Designing a nanobody against an alphaproteobacterial globin

The target is a globin from Alphaproteobacteria: MTVEVATKAPAAPTPFELFGGAVAVRKLVDRFYDLMEGDPDYAALRALHAADLDPMRDSLTGFLIAWLGGPRDWFDARPGGPCVMSMHRKVAIDSTVADQWLFAMSRALDSCAIDAPLRSAIITAFTRMAGGMVNR

The starting binder is a nanobody: QWQLVESGGGLVQAGGSLRLSCTASGFTDIPILTAWYRQTAGNEREWVAFILFSRKPRYAKSVKGRFTISRDNAKNTVYLQMNSLKPEDTAVYYCATTTLGPDRPNTEHWGQGTPVTVSS

Co-folded model of the target and the binder:
Amino acid sequence: MTVEVATKAPAAPTPFELFGGAVAVRKLVDRFYDLMEGDPDYAALRALHAADLDPMRDSLTGFLIAWLGGPRDWFDARPGGPCVMSMHRKVAIDSTVADQWLFAMSRALDSCAIDAPLRSAIITAFTRMAGGMVNR
Amino acid sequence: QWQLVESGGGLVQAGGSLRLSCTASGFTDIPILTAWYRQTAGNEREWVAFILFSRKPRYAKSVKGRFTISRDNAKNTVYLQMNSLKPEDTAVYYCATTTLGPDRPNTEHWGQGTPVTVSS
């Protein structure tokens, strides 16, 4: 009987694993919302959100986990496959808000212990994401 | 539409070398890493090597020191240089690229495979 004991990492890592898993994603999201809540530079962005940001912290964390290739719970809970772009069509988003989002997210990413190439790829993707949401 | 095309496979004698290429086209999402896998008849696909953008490559124990993965960003091509080949390296070799898109979950794209036969 030839049984090779299964060892870790039989496949290439996902971006989720490279980012540091769910704990690292939650840390990014919390930093992002802390900046948005505490820094007047993001006032226009803050004004689009409810007083209690905890539901948004949970939702963005779940979305980013799945987006990076981790567990897909966020999408599974939303039958019909919601597009992030279409979810924002009812909110008036101009370039000022999109820029504030990108700047806050970029600052939050700077506090993460990830390789510069991965950070650059994520910022590029966030830039395209924010740009696609502008609707006025 | 992502397309990955492997090339460079063939028949080679033990101790010889081959260079596999994996060329990507149709970019709409941001590539994060490219990996090589191989599969022998009747077995599961096994990981061989991967490369992130400019990060140091990683290799499976069975190929470390013999195989080298590299990337030419200008040509959107990842190479697997296979030296000191052994009959145990006989397999169909596949490349796979993981991407990030602005509006969709992380996805993995696979090539069609390129067969490599190492004769004793």

The site is largely nonpolar. The binder's framework and CDR2 meet the target's Ala11 to Pro13 loop, while CDR1 reaches target Pro13, Pro15 and the helix around Ala125. CDR3 covers target Pro15, Trp67 and Leu68, and hydrogen-bonds to Trp67 through its own backbone. Numbering runs sequentially along each chain and follows no antibody scheme.

All structures and binding outcomes here are computational estimates, and none has been measured. Each design makes one change to the best design so far, initially the starting nanobody.

1. What happens when D103S shortens an acidic side chain in CDR3? Result: Predicted binding is about the same, and the change is not kept. Binder Asp103 rests against target Cys83 and Met85, whereas serine only grazes Cys83. Neither the charge nor this packing seems to contribute much.

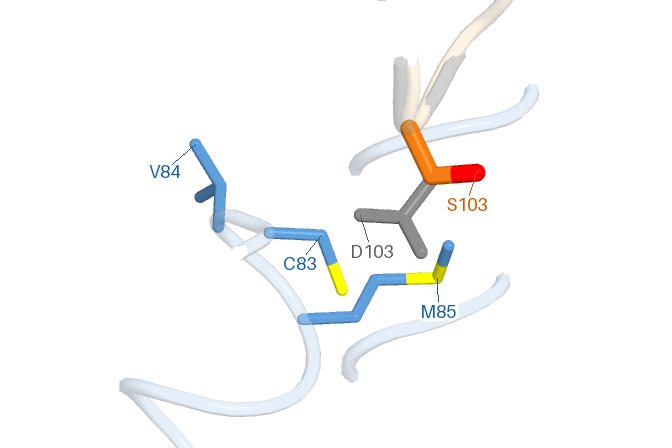
D103S is shown with the old side chain in gray, the new one in orange, and target Cys83, Val84 and Met85 in blue. In every panel, a dashed line is a polar contact in that particular model; the text follows the consensus of the predictions, so the two can differ.

2. How does T98W, which puts a large ring into CDR3, fare? Result: The change is computed to be unfavorable. Binder Thr98 lies against target Pro15, and with tryptophan the nanobody cannot be placed reliably. There may be too little room beside the proline, and threonine stays.

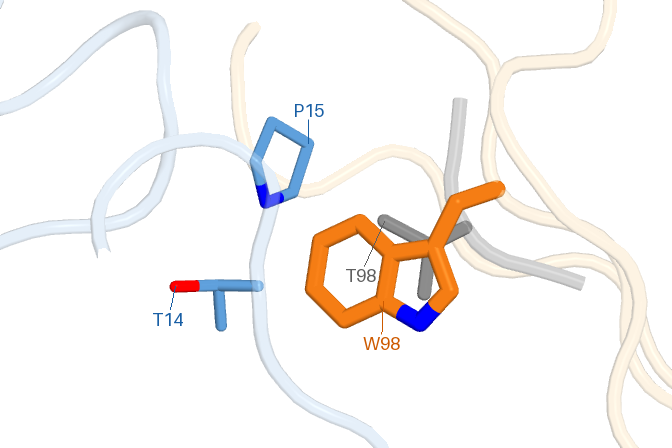
T98W is shown with target Thr14 and Pro15.

3. Does it matter if P102T removes a proline from CDR3? Result: The design scores about level with the start, so proline remains. Binder Pro102 touches target Arg128 and Met129, and threonine keeps only Arg128. Binder Leu100 trades target Leu68 for Ile122, while binder Trp47 loses target Ala12. The proline's rigidity appears dispensable.

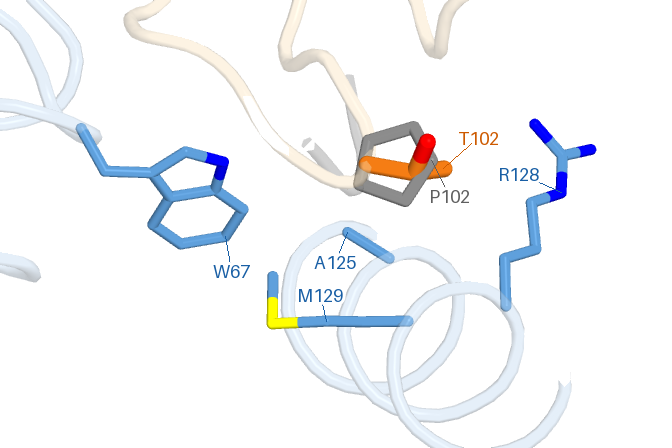
P102T appears with target Trp67, Ala125, Arg128 and Met129.

4. What does L100Y, an aromatic replacement in CDR3, do? Result: Predicted binding is weaker, and leucine is retained. Binder Leu100 nestles against target Trp67 and Leu68. The tyrosine design has no dependable modelled arrangement, but a longer, rigid side chain with a polar tip plausibly fits this greasy patch poorly.

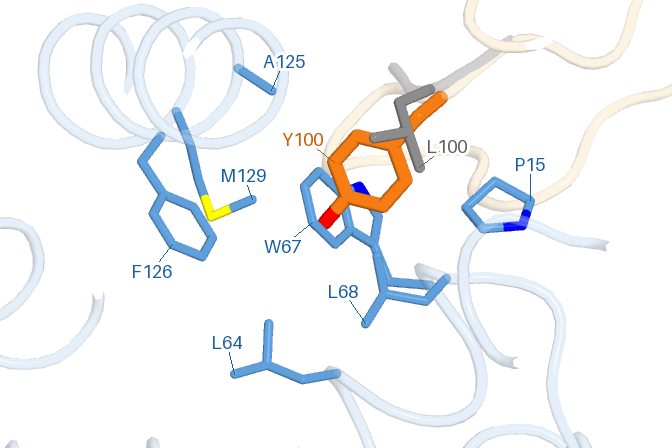
L100Y is laid onto the earlier design's pose, among target residues including Pro15, Trp67, Leu68 and Phe126.

5. How does exchanging a CDR2 ring for a flexible chain, F50M, turn out? Result: It scores below the start and is dropped. Binder Phe50 lies against target Ala12 and Pro13, while methionine leaves the binding geometry uncertain. Both residues are hydrophobic, so the ring's flat shape may be what counts.

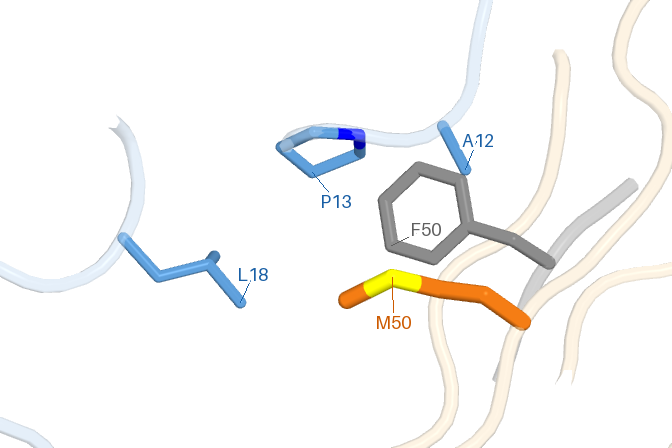
F50M is drawn with target Ala12, Pro13 and Leu18.

6. What follows when R55V takes a positive charge out of CDR2? Result: Predicted binding is essentially unchanged, and arginine stays. Binder Arg55 packs against target Asp115 and forms a salt bridge with it, whereas valine hardly reaches it. The bridge may earn little more than it costs to pull both charges away from water.

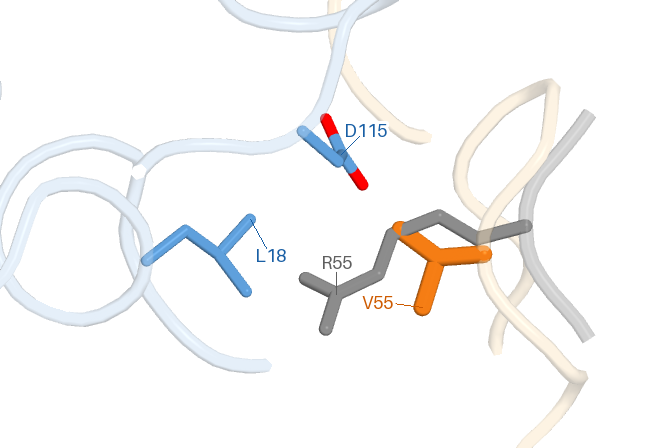
R55V is shown with target Leu18 and Asp115.

7. What is the effect of enlarging a CDR1 side chain with I32W? Result: This change is computed to be unfavorable and is set aside. Binder Ile32 contacts target Pro15, and no trustworthy complex emerges with tryptophan. As at binder position 98, crowding near that proline is a reasonable guess.

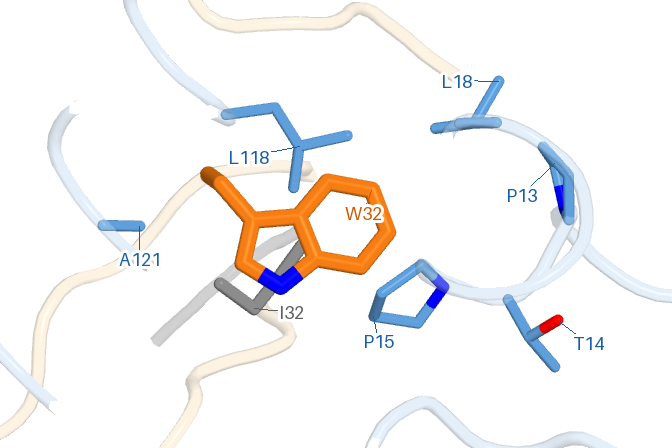
I32W appears among target residues including Pro15, Leu18 and Leu118.

8. And what of L33F, a more modest enlargement next door? Result: The design scores below the start, so leucine stays. Binder Leu33 sits against target Pro13. The model cannot settle where the phenylalanine design sits, though the ring may be too broad for the space leucine fills.

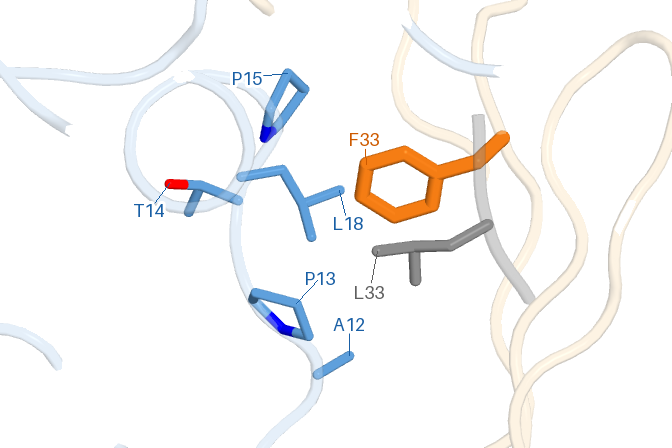
L33F is drawn with target Ala12 through Pro15, and Leu18.

9. Back in CDR3, how does L100W compare? Result: Predicted binding is weaker, and the change is discarded. The contacts of binder Leu100 with target Trp67 and Leu68 give way to an uncertain placement. With tyrosine also disfavored, this position seems to prefer a compact aliphatic group to a large ring.

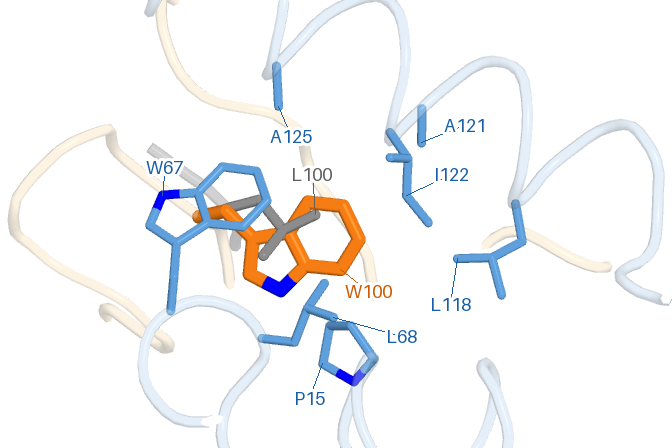
L100W is shown among target residues including Trp67, Leu68, Ile122 and Ala125.

10. What if T98M offers a flexible, unbranched side chain? Result: It ranks below the start, and threonine is kept. Binder Thr98 meets target Pro15, but the contacts of methionine cannot be assigned with confidence. Both larger replacements lose ground, suggesting that a small side chain suits this spot.

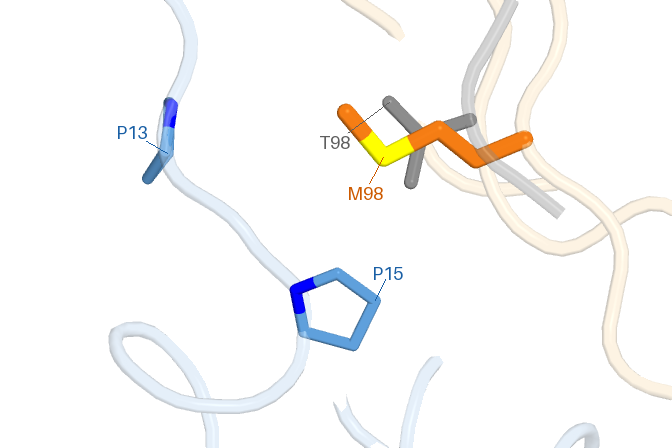
T98M appears with target Pro13 and Pro15.

11. How does F50H, a smaller and more polar ring in CDR2, perform? Result: Predicted binding is stronger, making this the best design so far. Binder His50 keeps phenylalanine's contacts with target Ala12 and Pro13, and binder Phe53 gains one with target Leu118. Taken with F50M, this suggests that a flat ring matters, with histidine perhaps better suited to the polar backbone of the target loop.

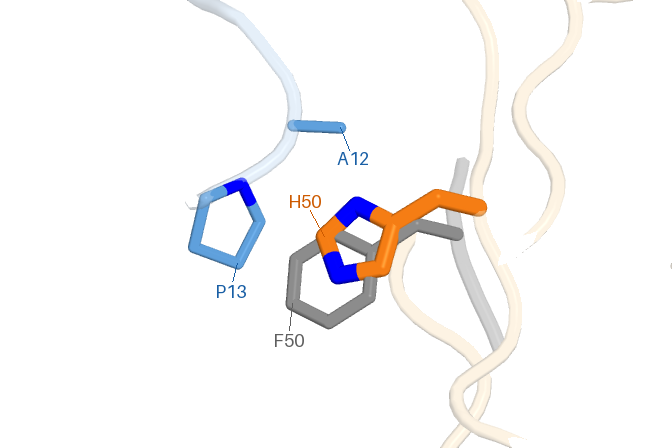
F50H is drawn with target Ala12 and Pro13.

12. With binder His50 in place, what does F53L do in the same loop? Result: The change is computed to be favorable and is carried forward. Binder Phe53 touches target Pro117, Leu118 and Ala121, while leucine touches only Pro117. Binder Arg55 also loses target Pro117, and binder Lys56 loses a salt bridge to target Asp115. These losses do not explain the gain, although leucine may sit more easily against the helix.

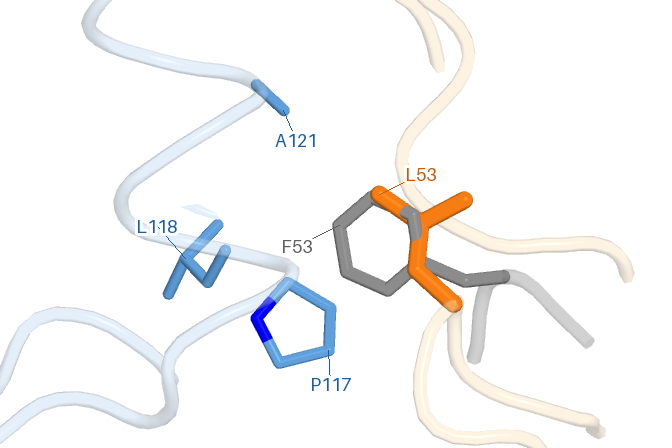
F53L is shown with target Pro117, Leu118 and Ala121.

13. What happens when G101R adds a long, charged side chain to CDR3? Result: It scores above the best design so far and takes its place. Like glycine, binder Arg101 hydrogen-bonds to target Trp67 through its own backbone. Binder Leu100 gains target Ile122 and Ala125 but loses Leu68. Binder Asn106 gains a hydrogen bond to the backbone of target Trp67 and stops packing against Leu68 and Gly69. The arginine side chain has no target partner, so the benefit may come from reshaping the loop.

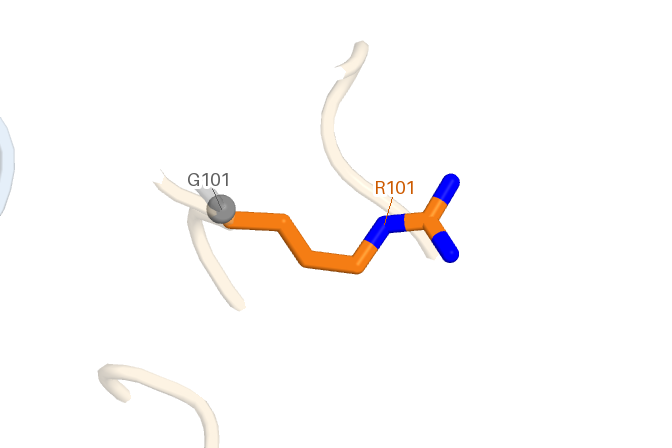
G101R is shown with no target residue close enough to be drawn.

14. How does an arginine fare in CDR2, through L53R? Result: Predicted binding is weaker, so leucine stays. Binder Leu53 rests on target Pro117, which arginine only brushes, although binder Ser54 picks up that contact. Binder Ile32 loses target Pro15, binder Leu100 loses target Ala125, and binder Asn106 loses its added bond to target Trp67. A long, charged group seems a poor match for this nonpolar spot.

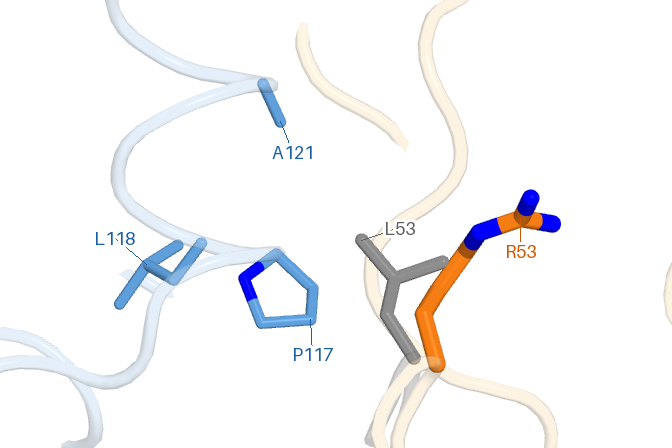
L53R appears with target Pro117, Leu118 and Ala121.

15. What comes of shortening a polar CDR3 side chain with N106S? Result: The change is computed to be favorable and is kept. Binder Ser106 retains asparagine's contact with target Pro15 and its backbone-to-backbone hydrogen bond with Trp67. It gives up side-chain bonds to the backbone of target Trp67 and Leu68, and packs against Leu68 instead. Binder Pro102 also loses target Met129. A snugger fit may outweigh the lost bonds.

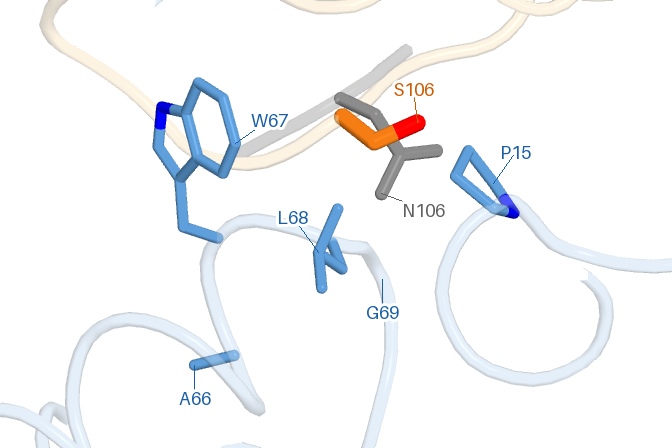
N106S is drawn with target Pro15 and Ala66 through Gly69.

The best design overall carries F50H/F53L/G101R/N106S, has a confidently modelled interface and scores far above the start: QWQLVESGGGLVQAGGSLRLSCTASGFTDIPILTAWYRQTAGNEREWVAHILLSRKPRYAKSVKGRFTISRDNAKNTVYLQMNSLKPEDTAVYYCATTTLRPDRPSTEHWGQGTPVTVSS

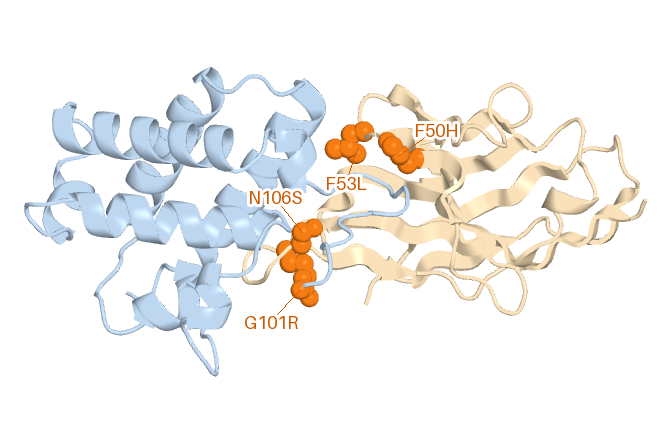
The whole final complex is shown with the target in pale blue, the binder in pale orange and the side chains that differ from the start as orange spheres.

The predictions favor compact side chains against this target's prolines and nonpolar helices. On the binder, that means Ile32 and a small Thr98 at target Pro15, Leu33 at target Pro13, and an aliphatic Leu100 among target Pro15, Trp67, Ile122 and Ala125. Binder Ile30, Tyr37, Trp47 and Leu52 also line the interface, though no design varies them.

In CDR2, the predictions favor a small ring at position 50 and a medium nonpolar side chain at 53. CDR3 holds target Trp67 through backbone hydrogen bonds and scores best with Arg101 and a small Ser106, while binder positions 55, 102 and 103 each tolerate the replacement tried. The changes to avoid, as computed, are added bulk at binder positions 32, 33, 98 and 100, methionine at 50 and arginine at 53.